The target is the siderophore-interacting protein of Rhodococcus sp.

Target sequence: MSVQGEELRTVVADAGSGGRGAVERALDVLWPRIVRYFRARVTDESGATRTAEILAREACLVVAPELSTLARAKHPLRRVYGTLREFAVKSGIEPGGPDSGLLQGLEPLEREVVMLRMIDGLSTYDTAGILGVPVGRVLLVQHEVLKTLRAGPVSGQRVSGLANHSQARGPKRLTRQR

Starting minibinder: MSLKEQVEEIIDSLPEDNQRRLRFYLAKVLKNGSSEKFIKFMDVFDEAKDNGDMSDEQMEIADRFGIELLAS

Co-folded model of the target and the binder:
């Protein structure tokens, strides 16, 4: 178990048992992750009605009541980022970020894989669970994106190959939660 | 210890059904380089992790092996 995962489980367990100030401590531990999530996905080009910091604070309000459920969750990071993803969609924010820069031309699912893996720093296993896709597909998407970046900006001929393998089976997460 | 040797130790620690499927799919990946068989290979590790038969650290090792397979 990683050090970050163990710290999260500890503070979330305290919050789930109703300890005084435990909710604030859990949100303090989660805050860098929550703010990073929205900073990576919100730009001036995405219609700056709300800043990433405002969205992150609002997301904390959505996460706070879920802390007791999170304490019992088999995969707490999957639940946190699942909640953030749900809130982002409701707020008009693309979970894969804008179709611009290094991610330009990727399918939406492919952008989500890159964001969760490279920006949010989630494991392949957690990323697959959040997106409802096989672990091997996450690895294939990551590999093909890195190959494209090393090959340089020569027409997007490699992107079509990733799309052929991005079809997800039905979401296993919703029916396999224990 | 090499990454391959670490993965072999992980495979040996898993239920027999997982071991058979992992070895079968790995052989296919090595022979044909098939993306479909690669996905199925990694699915067995995912299943084992979901069943509690692998640690987070073991899954990270399996992931690194998968990355090496794709790079080769």
């Amino acid at each position: 178990m990683s050090v970050q995962g163990e710290e999260l489980r500890t503070v979330v367990a305290d919050a789930g048992s109703g300890g005084r100030g435990a909710v604030e401590r859990a949100l303090d531990v989660l805050w860098p992750r929550i703010v990073r999530y929205f900073r990576a996905r919100v730009t001036d080009e995405s219609g700056a009605t709300r800043t990433a910091e405002i969205l992150a604070r609002e997301a904390c309000l959505v996460v706070a009541p879920e802390l007791s459920t999170l304490a019992r969750a088999k995969h707490p990071l999957r639940r946190v980022y699942g909640t953030l993803r749900e809130f982002a969609v409701k707020s008009g924010i693309e979970p894969g970020g804008p179709d611009s820069g290094l991610l330009q031309g990727l399918e939406p699912l492919e952008r989500e894989v890159v964001m969760l893996r490279m920006i949010d720093g989630l494991s392949t296993y957690d990323t697959a669970g959040i997106l409802g896709v096989p672990v091997g597909r996450v690895l294939l998407v990551q590999h093909e994106v890195l190959k494209t970046l090393r090959a340089g900006p020569v027409s997007g001929q490699r992107v079509s190959g990733l799309a052929n393998h991005s079809q997800a089976r039905g979401p296993k997460r919703l029916t396999r939660q224990r | 210890m090499s990454l391959k040797e670490q993965v072999e130790e992980i495979i040996d620690s898993l239920p027999e059904d997982n071991q058979r499927r992992l070895r079968f799919y790995l052989a296919k990946v090595l022979k044909n380089g098939s993306s479909e068989k690669f996905i199925k290979f990694m699915d067995v590790f995912d299943e084992a992790k979901d069943n509690g038969d692998m640690s987070d650290e073991q899954m990270e090792i399996a992931d690194r092996f998968g990355i090496e397979l794709l790079a080769s």

Every structure and binding outcome here is a computed prediction, not a measurement.

## Variant 1

With I to M at position 39 and E to D at position 57, the binder's predicted binding is severely impaired. Its original I39 rests against target P134, G136 and L140, whereas E57 only grazes the target. The variant cannot be placed reliably, so its contacts are unknown. Losing the branched isoleucine is the likelier cause, though neither substitution is tested alone. The starting design remains the incumbent, the best so far.

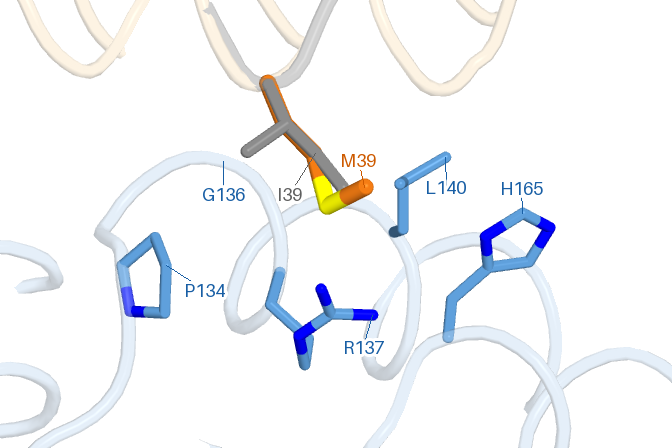
I to M at position 39, overlaid on the incumbent's pose, with the old side chain gray, the new one orange, and target residues including P134, G136 and L140 blue. These views use one predicted model apiece and draw its polar contacts as dashes; only those that persist from model to model count as bonds in the text.

## Variant 2

Substituting F to L at position 38, D to A at 46, K to I at 49 and D to M at 50 produces far weaker predicted binding. In the incumbent, F38 covers target G136, L139 and L140, while the other three meet target Y125, D50 through a hydrogen bond. No dependable pose emerges, perhaps because the variant gives up both an aromatic ring and a polar anchor.

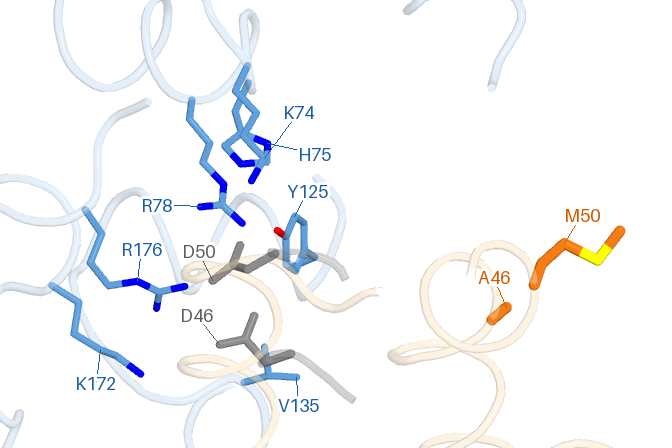
D to M at position 50 and D to A at 46, overlaid on the incumbent's pose near target K74, Y125 and V135.

## Variant 3

For F to N at position 38 with M to L at 42, the predicted consequence is much worse binding. Binder F38 and M42 share a largely nonpolar patch around target G136 and L139. Small, polar asparagine probably suits it poorly, and leucine may lack methionine's reach, but the new pose is too uncertain to tell.

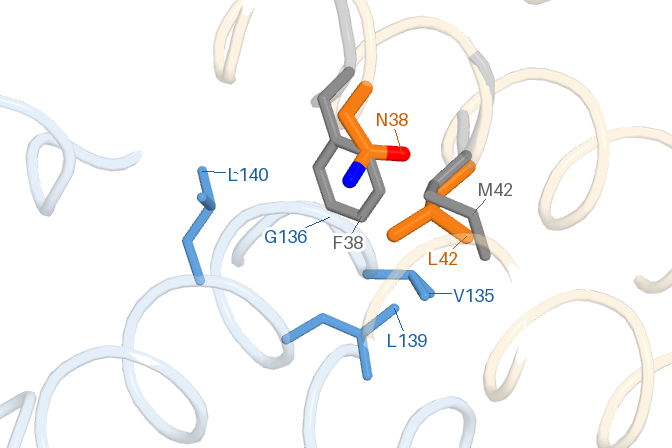
M to L at position 42 and F to N at 38, overlaid on the incumbent's pose beside target V135, G136, L139 and L140.

## Variant 4

Next come I to E at position 67 and L to F at 70; relative to the incumbent, modelled binding deteriorates sharply. Both original side chains lie against target L139, and binder L70 also reaches target L140 and H143. The variant has no trustworthy placement. A charge beside a leucine could be costly, as could a ring where a smaller side chain fits.

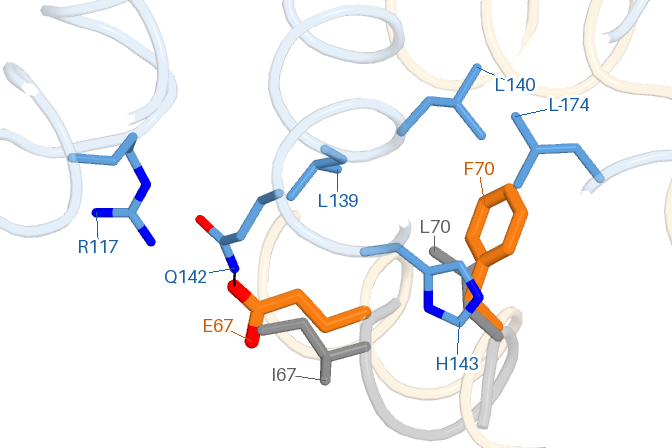
L to F at position 70 and I to E at 67, with target L139, L140 and H143.

## Variant 5

The variant carrying F to V at position 38, D to N at 46, D to Y at 63 and A to Q at 71 is predicted to be a far worse binder than the incumbent. Its pose is unresolved. Valine offers less surface than binder F38, and tyrosine replaces a carboxylate that hydrogen-bonds to target T124. Either may matter, but the four effects cannot be separated.

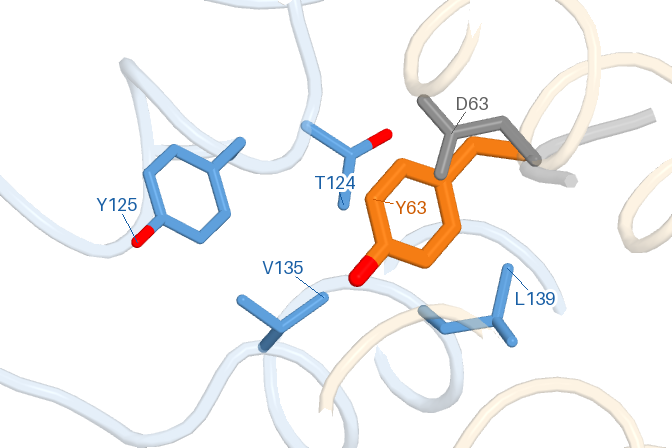
D to Y at position 63, with target T124, Y125, V135 and L139.

## Variant 6

In predicted binding, the variant with E to W at position 57 and D to Y at 63 is greatly impaired. Again no reliable complex results. Binder E57 is peripheral, so suspicion falls on position 63, where bulky tyrosine may be unable to reproduce the short aspartate's hydrogen bond to target T124.

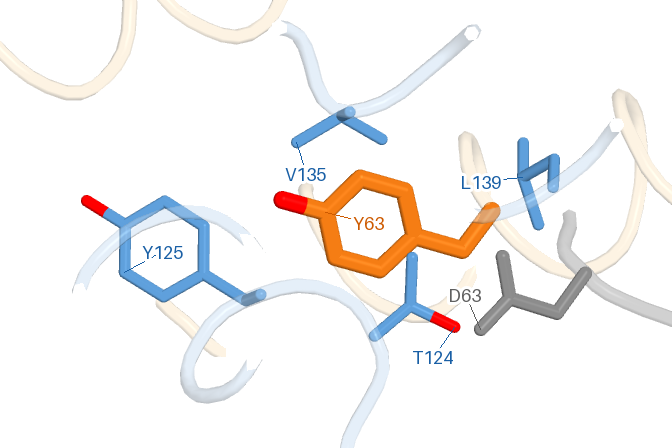
D to Y at position 63, shown near target T124 and Y125.

## Variant 7

What M to I at position 54 and M to F at 59 produce is tighter predicted binding. Binder M59 contacts target Y125, whereas F59 spans both Y125 and V135; binder I39 also gains contact with target R137. Loop position 54 has no persistent contact before or after. The broad ring bridging two hydrophobic side chains is thus the likelier contributor, although it is not isolated. Both substitutions carry forward in the new incumbent.

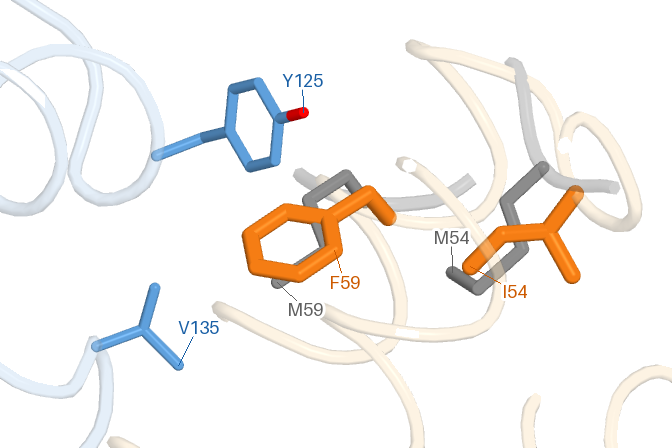
M to F at position 59 and M to I at 54, with target Y125 and V135.

## Variant 8

With S to D at position 35 and E to D at 60, computed binding roughly holds. Binder position 35 meets target L140 as either serine or aspartate, and position 60 stays at the fringe of the interface. Little changes in the contacts, and the incumbent is retained.

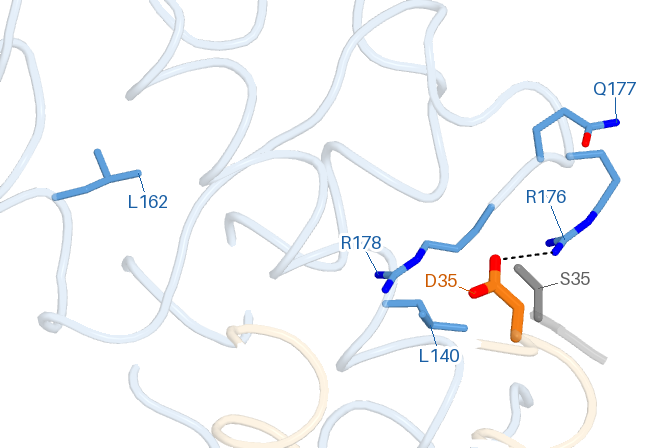
S to D at position 35, with target residues including L140.

## Variant 9

Here the substitutions are S to D at position 35, D to E at 46, K to L at 49 and G to A at 66; against the incumbent, predicted binding improves. The incumbent's D46 touches only target V135. One methylene longer, E46 also reaches target Y125 and hydrogen-bonds to the V135 backbone. Binder L49 keeps lysine's contact with Y125 using a wholly nonpolar side chain, while contacts at 35 and 66 are unchanged.

Elsewhere, binder M42 recovers contact with target V135, and binder D56 gains a hydrogen bond to target H75. Extra reach at 46 plausibly helps, but the credit belongs to the set, and all four carry forward.

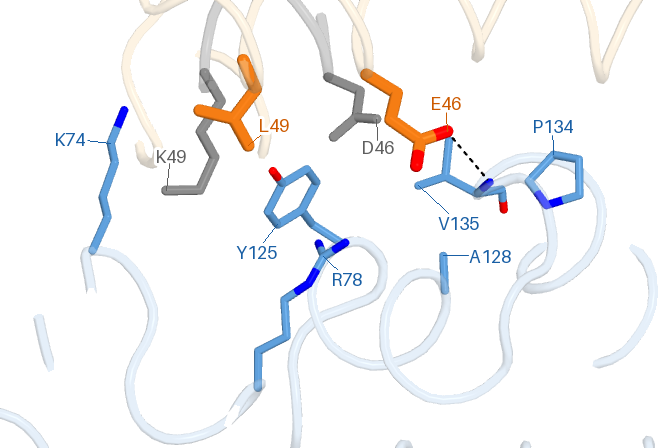
D to E at position 46 and K to L at 49, with target Y125, A128 and V135.

## Variant 10

The variant with F to I at position 38 and D to E at 43 is expected to bind worse than the incumbent. Binder E43 settles against target P134, but I38 keeps none of phenylalanine's steady contacts. Binder I39 loses target P134, binder M42 loses target V135 and G136, and binder D35 approaches the like charge of target E144. These wider losses suggest that the ring helps seat its whole helix.

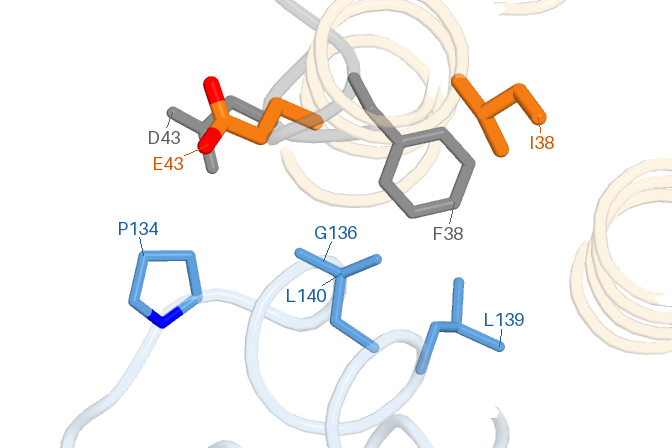
F to I at position 38 and D to E at 43, with target P134, G136, L139 and L140.

## Variant 11

After E to W at position 46 and F to M at 59, modelled binding is severely impaired. Binder W46 still touches target Y125 and V135 but lacks the backbone hydrogen bond, and M59 no longer reaches V135. The binder shifts, losing hydrogen bonds from its D50 to target Y125 and its D56 to target H75, as well as its M42 contact with V135. The large indole may force this movement.

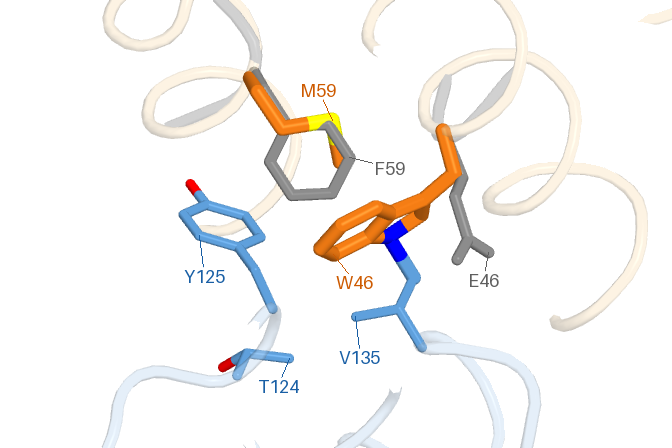
E to W at position 46 and F to M at 59 near target T124, Y125 and V135, with the incumbent overlaid on the new pose.

## Variant 12

Together, K to E at position 4, D to E at 43, E to A at 46 and F to M at 59 produce essentially unaltered predicted binding. The pose shifts and binder M59 merely brushes target V135, while position 4 stays off the interface. Binder A46 retains contact with target Y125 and V135, and E43 now supplies the hydrogen bond to the V135 backbone, which may compensate. Since M59 is tolerated here, tryptophan looks the likelier problem in variant 11. The incumbent stays.

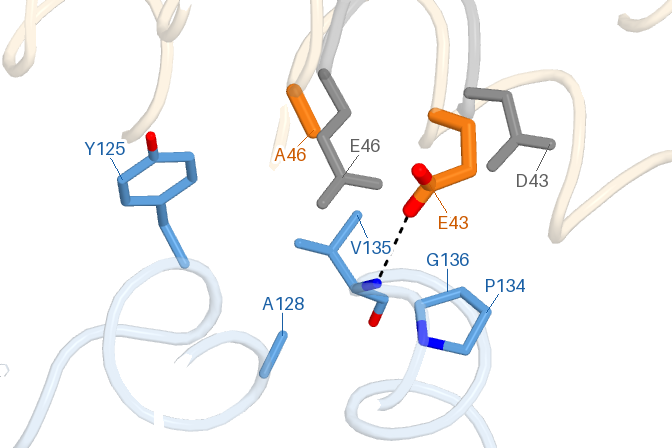
E to A at position 46 and D to E at 43, with target Y125, P134 and V135.

## Variant 13

For D to E at position 12 and E to Q at 46, the prediction is that binding holds about level. Binder position 12 makes no lasting contact, and Q46 reproduces glutamate's contacts, including the bond to the target V135 backbone. Length and hydrogen bonding therefore seem more important here than charge. Neither substitution is kept.

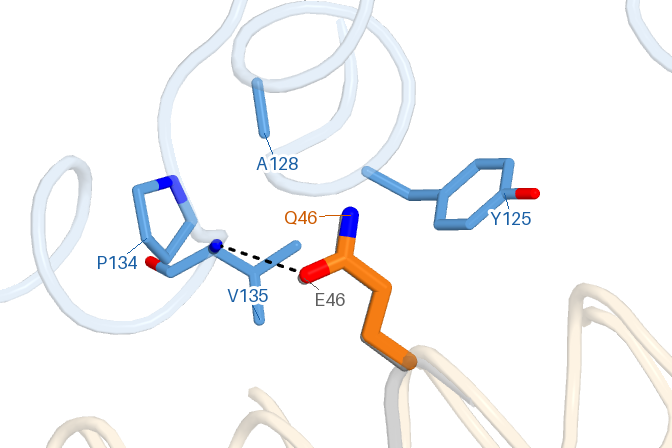
E to Q at position 46, with target Y125, A128, P134 and V135.

## Variant 14

This variant has F to Y at position 38, D to E at 43, E to R at 57 and A to Y at 66; its predicted binding deteriorates greatly. No credible pose is available to explain why. A hydroxyl at 38 may be unwelcome against target L139 and L140, and tyrosine at 66 may crowd L139, which alanine only skims.

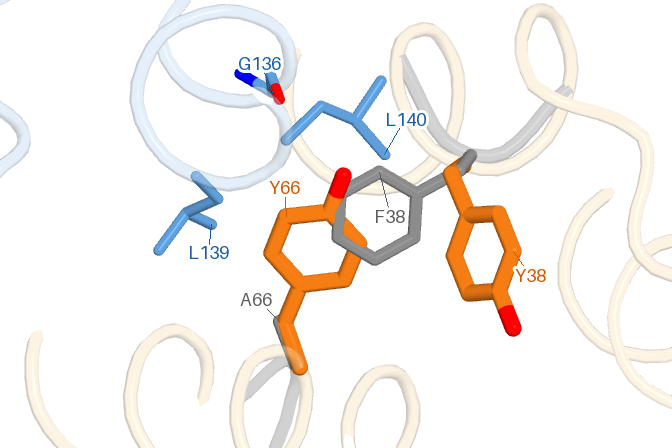
F to Y at position 38 and A to Y at 66, overlaid on the incumbent's pose beside target G136, L139 and L140.

## Variant 15

With D to N at position 43, F to R at 59, E to L at 60 and L to Y at 70, the variant is computed to be a far worse binder than the incumbent. Its placement is uncertain. Arginine brings charge where binder F59 meets target Y125 and V135, and tyrosine adds bulk where binder L70 meets target L139, L140 and H143. Either could disrupt hydrophobic packing.

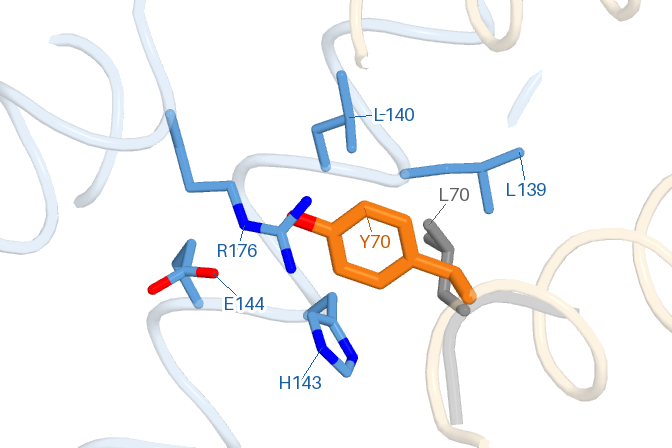
L to Y at position 70, overlaid on the incumbent's pose near target L139, L140 and H143.

## Variant 16

Predicted binding with F to M at position 38, E to D at 46, A to G at 66 and I to V at 67 is impaired. Each substitution makes its residue smaller. Binder M38 and V67 only graze target L139, D46 lacks the backbone hydrogen bond, and M42 loses target V135. The combined retreat from the surface probably explains the decline.

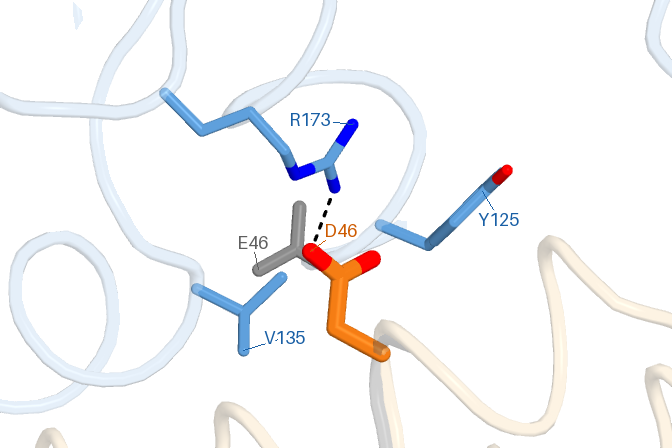
E to D at position 46 near target Y125 and V135, with the incumbent overlaid on the new pose.

## The resulting design

Variant 9 is the best overall and is predicted to bind far better than the start. It combines I54 and F59 from variant 7 with D35, E46, L49 and A66.

Final sequence: MSLKEQVEEIIDSLPEDNQRRLRFYLAKVLKNGSDEKFIKFMDVFEEALDNGDISDEQFEIADRFAIELLAS

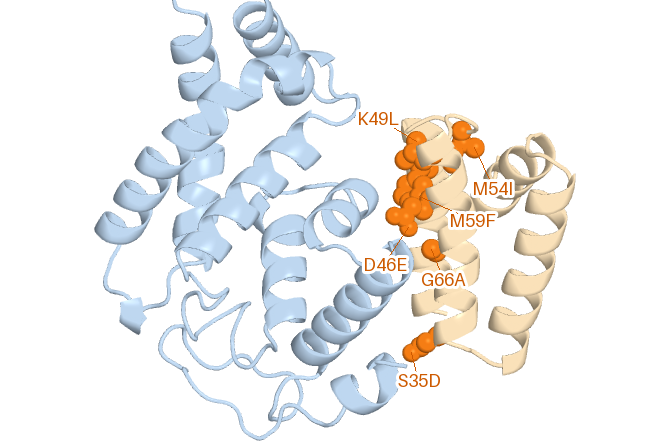
The final complex, with the target pale blue, the binder pale orange and side chains that differ from the start as orange spheres.

The predictions favor a hydrophobic face on the binder's third and fourth helices. Binder F38, I39, M42, I67 and L70 cover the target surface from P134 to H143, with phenylalanine preferred at 38, although its replacements always come with other substitutions. Around target Y125, the favored combination includes leucine at binder position 49 and phenylalanine at 59, the latter bridging to target V135.

They also favor polar anchors: binder D50, D56 and D63 bonding to target Y125, H75 and T124, respectively, and a side chain that reaches the target V135 backbone, whether glutamate or glutamine at 46 or glutamate at 43. They disfavor combinations that shrink the central hydrophobic residues or make them polar or charged, and those that put large aromatics at binder positions 46, 63, 66 or 70.